# Reshaping a minibinder for an Aequorivita sorting domain protein

Our target was the secretion system C-terminal sorting domain-containing protein from Aequorivita.

Target sequence: MADLAGVNDNALANFSLSPNPASGRVNINTTVAGEKHVVVYDVLGKQVINTTVAGNELNISSLKAGVYMVSVTQNKVSATKKLIVQ

Starting minibinder: SNLFKGFTDEDVVEMVEEMKKQGHSKKDIRRFLKNLKALVRKAIKEHPDEREKLEKIEKAIDKLLEELS

Predicted structure:
Amino acid sequence: MADLAGVNDNALANFSLSPNPASGRVNINTTVAGEKHVVVYDVLGKQVINTTVAGNELNISSLKAGVYMVSVTQNKVSATKKLIVQ
Amino acid sequence: SNLFKGFTDEDVVEMVEEMKKQGHSKKDIRRFLKNLKALVRKAIKEHPDEREKLEKIEKAIDKLLEELS
Repeated sequence: MADLAGVNDNALANFSLSPNPASGRVNINTTVAGEKHVVVYDVLGKQVINTTVAGNELNISSLKAGVYMVSVTQNKVSATKKLIVQ
Repeated sequence: SNLFKGFTDEDVVEMVEEMKKQGHSKKDIRRFLKNLKALVRKAIKEHPDEREKLEKIEKAIDKLLEELS
């Protein structure tokens, strides 16, 4: 069971990234359809992507191979997953 | 908001393993872990209701730092 972050309406309870590892693009899978605010951090904590996606696809072609943290906010609920870029 | 919502102690281990595969030095990995620990400790202070989960992440970081020293 995913996090129950303070309310029964956890839009990000089943949030996942696929594929992982990824290159070029990654799908952001959430329970609730709609716009998502996405921030990607590198291992030094620098924001390397800060964007809003209307669908599920995030363009990661700008990212060098490495390890990242992807923070997604949807409907005031936030969650973070690791992303491995090849 | 809690930056570590949905993030686990296993994620830290996997991130370090991937950094090693990508050729990062022990110094790089130690820097990553120290930075991550600082963020986790801030999250514990700001989100005491999430403390138990966040402390699992901190313990994993500490174990990895000890292994690298």

Every structure and outcome here came from computational prediction, not from measurement.

## The first helix and the loop before it

We began with M15F/E18V in the binder's first helix, and predicted binding was much weaker. The binder's Met15 had rested against the target's Val67 and Lys82, and its Glu18 against the target's Val67 and Ile84. Greasier side chains might seem to suit that patch, but the variant could not be placed reliably. Perhaps the stiffer replacements fitted less easily.

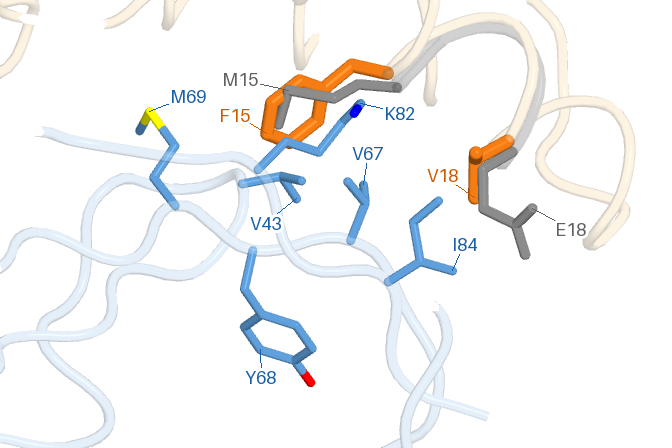
M15F/E18V near the target's Val67, Met69, Lys82 and Ile84, with old side chains gray, new ones orange and target residues blue. These views use one predicted model apiece and draw its polar contacts as dashes; only those that persist from model to model count as bonds in the text.

Round two tried F7T/Q22E, which was predicted to bind far more weakly than the start. The binder gave up a loop ring that had covered the target's Met69, and acquired a charge beside the target's Gly66. Either could have been costly, but no dependable arrangement emerged to tell us.

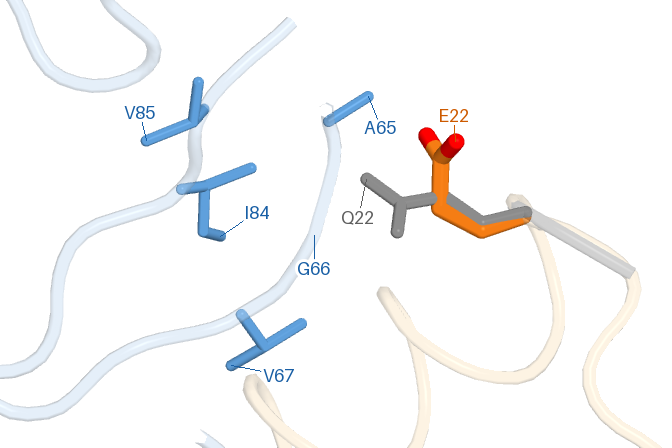
Q22E laid onto the earlier design's pose, near the target's Ala65, Gly66 and Val67.

With F7Y/N35D, predicted binding was again greatly reduced, and the binder's placement was uncertain. Its Asn35, in the second helix, had only grazed the target's Val43 and Leu44. A charge there, or a hydroxyl near the target's Met69, may have been too polar for these oily surfaces.

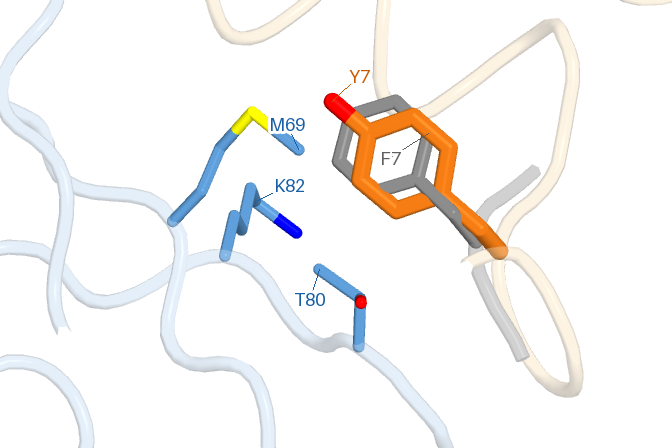
F7Y beside the target's Met69, Thr80 and Lys82.

## The N-terminal loop and both helices

Round four brought F4L/D28I, and predicted binding improved. Neither original residue had touched the target consistently. Now the binder's Leu4 brushed the target's Met69 and Thr80, while its Ile28 settled against the target's Leu44, plausibly a better partner for a hydrocarbon than for an acid. Elsewhere, the binder's Ser1 gained a hydrogen bond to the backbone of the target's Ser78, and the binder's Met15 reached the target's Met69. With both substitutions kept, this became the best design so far.

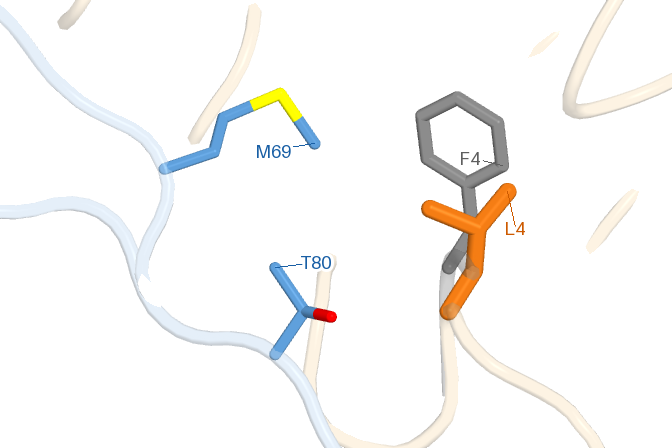
F4L beside the target's Met69 and Thr80.

Adding S1N/E18W to that design left predicted binding essentially unchanged. The binder's Asn1 preserved the bond to the target's Ser78 backbone, while its Trp18 lay against the target's Pro21 and Ile84. Both positions seemed to have some latitude, though neither substitution was retained.

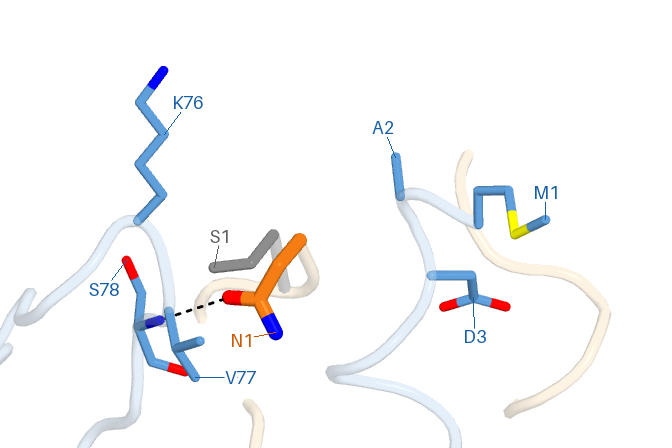
S1N near the target's Lys76, Val77 and Ser78.

Next came L4A/F7M, predicted to bind more weakly than the best design so far. The binder's Ala4 and Met7 both lost touch with the target's Met69, and position 7 also lost its main-chain hydrogen bond with the target's Thr80. The slimmer side chains probably seated the loop less well, since the binder's Ser1 let go of the target's Ser78 too.

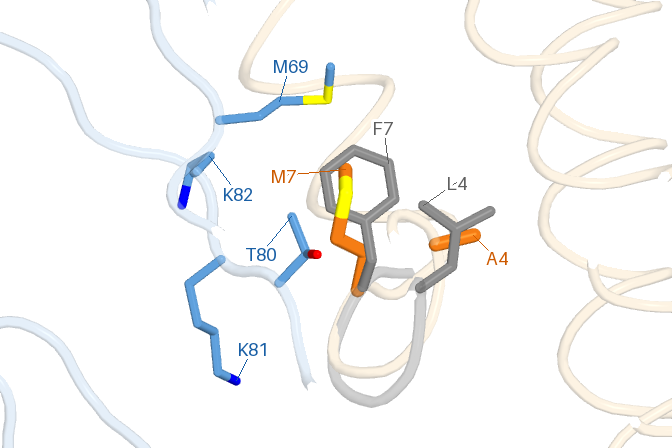
L4A/F7M near the target's Met69, Thr80, Lys81 and Lys82.

In round seven, L4G/L36M reduced predicted binding. The binder's Met36 met the target's Met69 just as leucine had, but its Gly4 made no lasting contact, and hydrogen bonds from the loop to the target's Ser78 and Thr80 disappeared. Glycine frees a backbone to move, so a looser loop was a reasonable suspect.

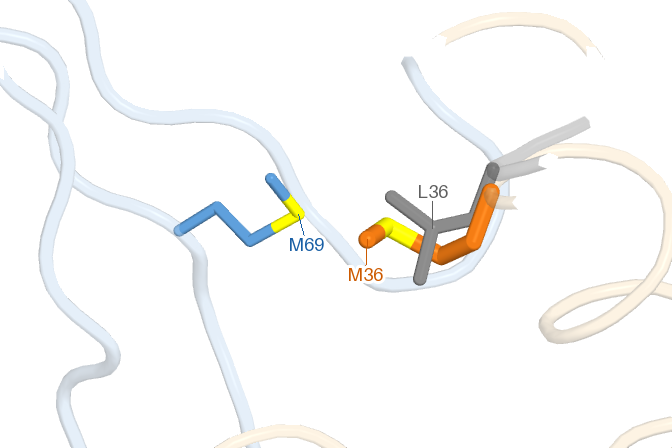
L36M beside the target's Met69.

For S1A/D11Q, predicted binding was far weaker. The binder's Ala1 lost the hydrogen bonds to the target's Ser78. Its Gln11, being neutral, traded a salt bridge with the target's Lys82 for a hydrogen bond to that residue's backbone. The binder's Ile28 also came away from the target's Leu44, so the damage could not be pinned on one site.

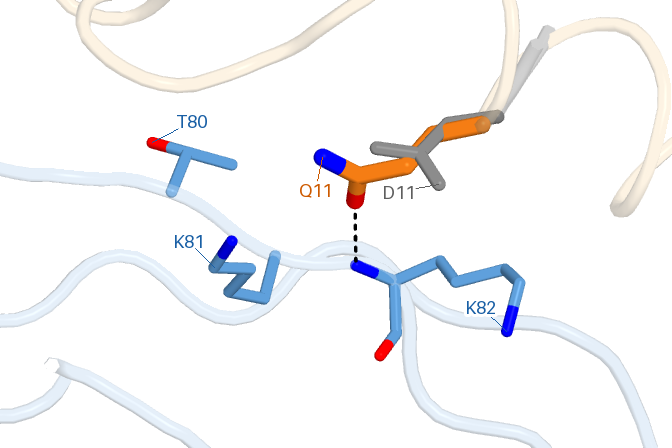
D11Q near the target's Thr80, Lys81 and Lys82.

## The surface around the target's Val67 and Met69

Round nine tested M15L/L36I, and predicted binding dropped sharply. The binder's Ile36 still reached the target's Met69. Its Leu15 did not, although it stayed against the target's Val67 and Lys82. Leucine is shorter than methionine and branched, which suggested that reach and shape mattered here as well as hydrophobicity.

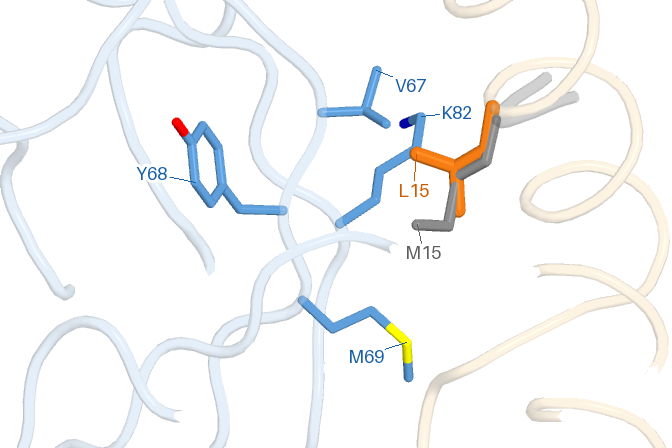
M15L near the target's Val67, Tyr68, Met69 and Lys82.

The next variant, E14D/Q22M, was predicted to bind more tightly. The binder's Asp14 held the salt bridge to the target's Lys82 on a shorter side chain. Its Met22 kept glutamine's contact with the target's Gly66 and extended to the neighbouring Val67. That added nonpolar contact may have helped, though the substitutions were never tested singly. Both entered the best design so far.

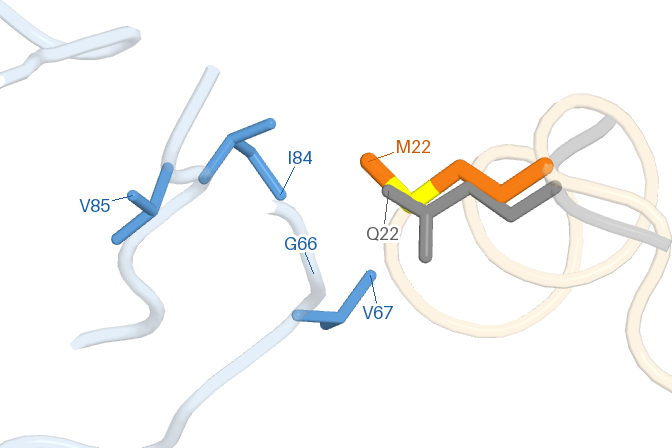
Q22M near the target's Gly66, Val67, Ile84 and Val85.

On that background, K5I/M22Y made predicted binding much weaker. The binder's Ile5 retained its main-chain bond with the target's Thr80 and touched the adjacent Ala79. Its Tyr22 left the target's Val67, but reached the target's Ala65 and Ile84 and bonded to the backbone of Val85 there. The binder's Asp11 sat less snugly against the target's Lys82. This mixture of gains and losses did not readily explain so large a fall.

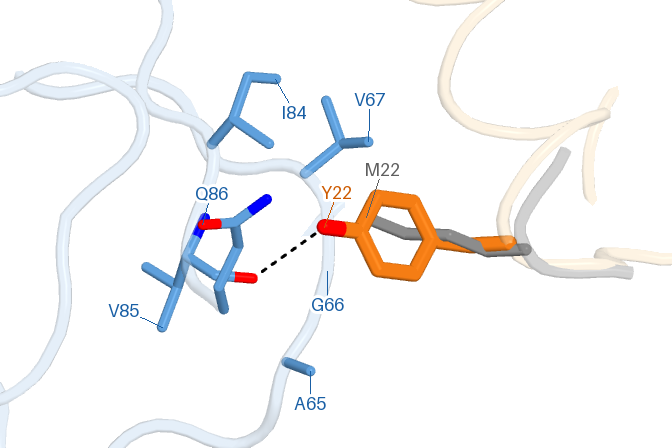
M22Y near the target's Ala65, Gly66, Val67, Ile84 and Val85.

Round twelve placed F32L/N35I in the second helix, and predicted binding was greatly reduced. The binder's Leu32 still leaned on the target's Val43, and its Ile35 only skimmed the target's Val43 and Leu44. The broad face of phenylalanine may have been missed, but the contacts gave no clear answer.

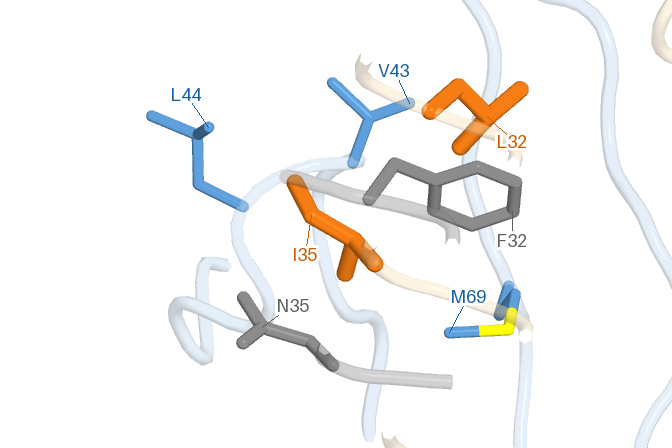
F32L/N35I near the target's Val43, Leu44 and Met69.

Then came M15F/M22Q, predicted to bind far more weakly than the best design so far. The binder's Phe15 actually touched more of the target, adding its Val43 and Tyr68. Meanwhile, the binder's Met19 and Gln22 were off the target's Val67, and the binder's Leu36 was off the target's Met69. The ring may have won its contacts by displacing its neighbours, although reverting position 22 could also have contributed.

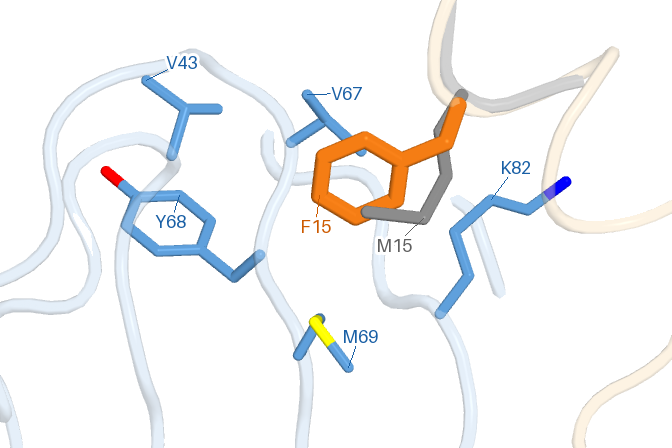
M15F among the target's Val43, Val67, Tyr68, Met69 and Lys82.

With F7L/D11K, predicted binding was much weaker, and no trustworthy complex emerged. A positive charge now stood where the binder's Asp11 had paired with the target's Lys82, so repulsion was plausible. Removing the aromatic ring over the target's Met69 may have added to the cost.

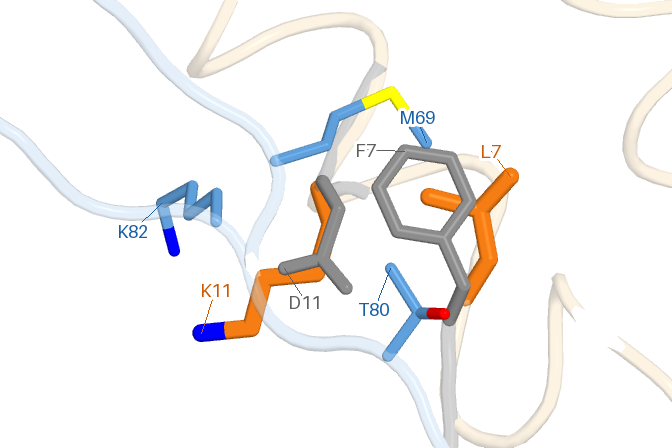
F7L/D11K laid onto the earlier design's pose, near the target's Met69, Thr80 and Lys82.

## The binder's loops and the helix between them

Round fifteen introduced L3P/H24Y, and predicted binding was stronger. The binder's Pro3 kept the backbone hydrogen bond to the target's Thr80 and may have stiffened the loop. Between the helices, the binder's His24 had hardly reached the target's Val43. Tyrosine spread across the target's Val43, Gly66 and Val67 and hydrogen-bonded to that last residue's backbone, a natural match for a ring with a polar tip. The pair shared the credit and joined the best design so far.

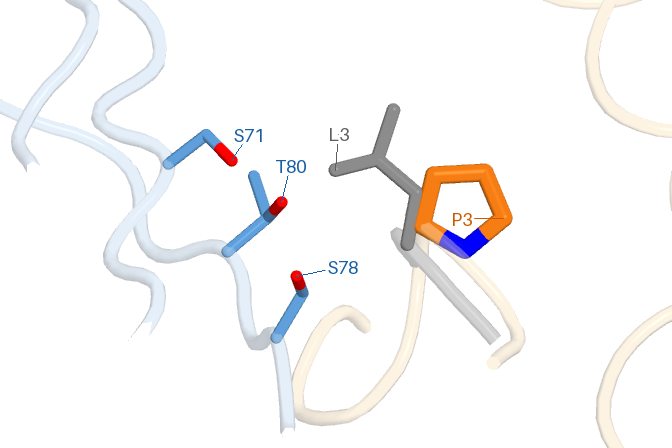
L3P near the target's Ser71, Ser78 and Thr80.

After K5G/E18L, predicted binding was about the same. The binder's Gly5 lost contact with the target's Ala79 but kept its bond with the target's Thr80, which needed only main-chain atoms. The binder's Leu18 touched the target's Lys82 as well as Ile84. Gains and losses may have cancelled, and the pair was set aside.

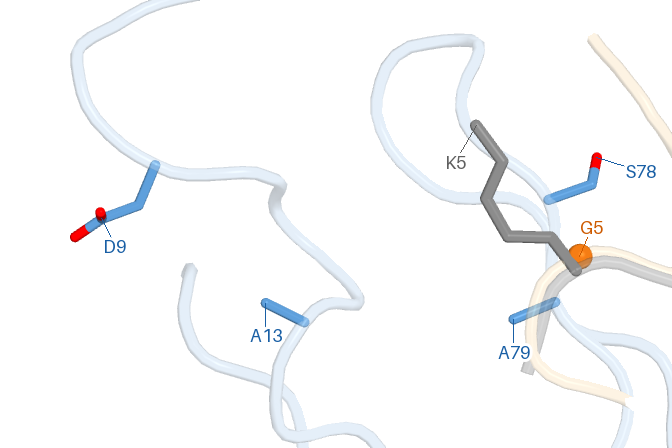
K5G near the target's Asp9, Ala13, Ser78 and Ala79.

D11Q/E18W likewise left predicted binding roughly unchanged, and was not adopted. The binder's Gln11 again swapped the salt bridge for a bond to the backbone of the target's Lys82, while its Trp18 covered the target's Pro21, Ile84 and Gln86. Recall the steep loss when D11Q accompanied S1A. Either the bridge was dispensable in this design, or other contacts made up for it.

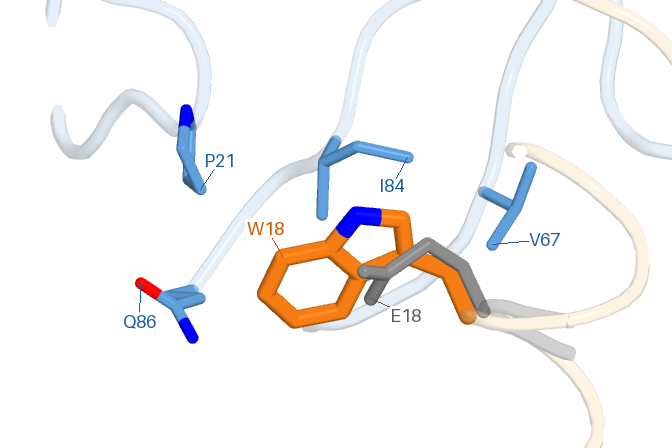
E18W near the target's Pro21, Val67, Ile84 and Gln86.

Round eighteen combined S1N/M15R, and predicted binding was far weaker. The binder shifted to a different orientation, with its Arg15 bonding to the backbone of the target's Leu44 and Gly45, and its Asn1 lying by the target's Ile84. Since S1N had been tolerated earlier, the likelier cause was a charge in methionine's largely nonpolar seat.

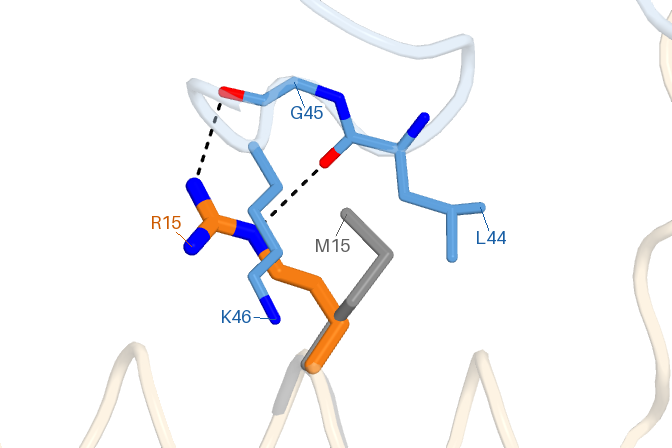
M15R with the old binder laid onto the new pose, near the target's Leu44, Gly45 and Lys46.

## The whole interface

The best design overall came from round fifteen. It carried L3P/F4L/E14D/Q22M/H24Y/D28I and was predicted to bind much more tightly than the start, through a confidently modelled interface.

Final sequence: SNPLKGFTDEDVVDMVEEMKKMGYSKKIIRRFLKNLKALVRKAIKEHPDEREKLEKIEKAIDKLLEELS

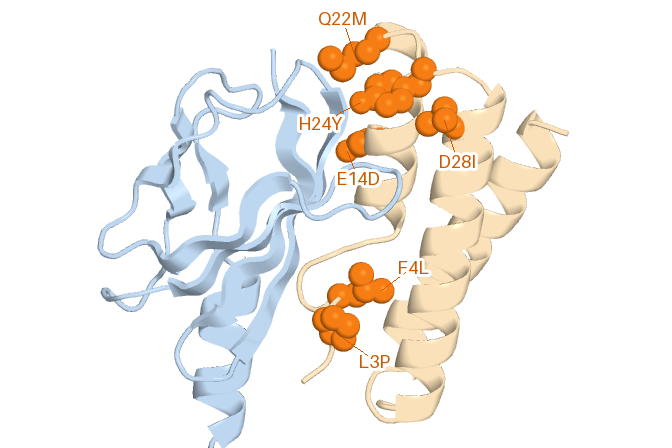
The final complex, with the target pale blue, the binder pale orange and side chains that differ from the start as orange spheres.

So what did this target want? The predictions favored a closely fitted nonpolar cover for its Val43, Leu44, Val67 and Met69. On the binder, that meant flexible methionines at 15, 19 and 22, phenylalanines at 7 and 32, isoleucine at 28, and a tyrosine at 24 that also bonded to the target's backbone.

Around that core, they favored a binder loop containing Pro3 and Leu4, hydrogen-bonded along the target's strand at Ser78 and Thr80. The binder's Asp11 and Asp14 suited the target's Lys82, although glutamine at 11 was tolerated in one setting. Binder position 18 accommodated glutamate, leucine or tryptophan.

Because substitutions came in pairs, any rule for a single position remained an inference. Still, the predictions argued against replacing the binder's Met15 or Phe7, shrinking its Leu4 or Phe32, putting tyrosine or glutamate at its position 22, or facing the target's Lys82 with a positive charge.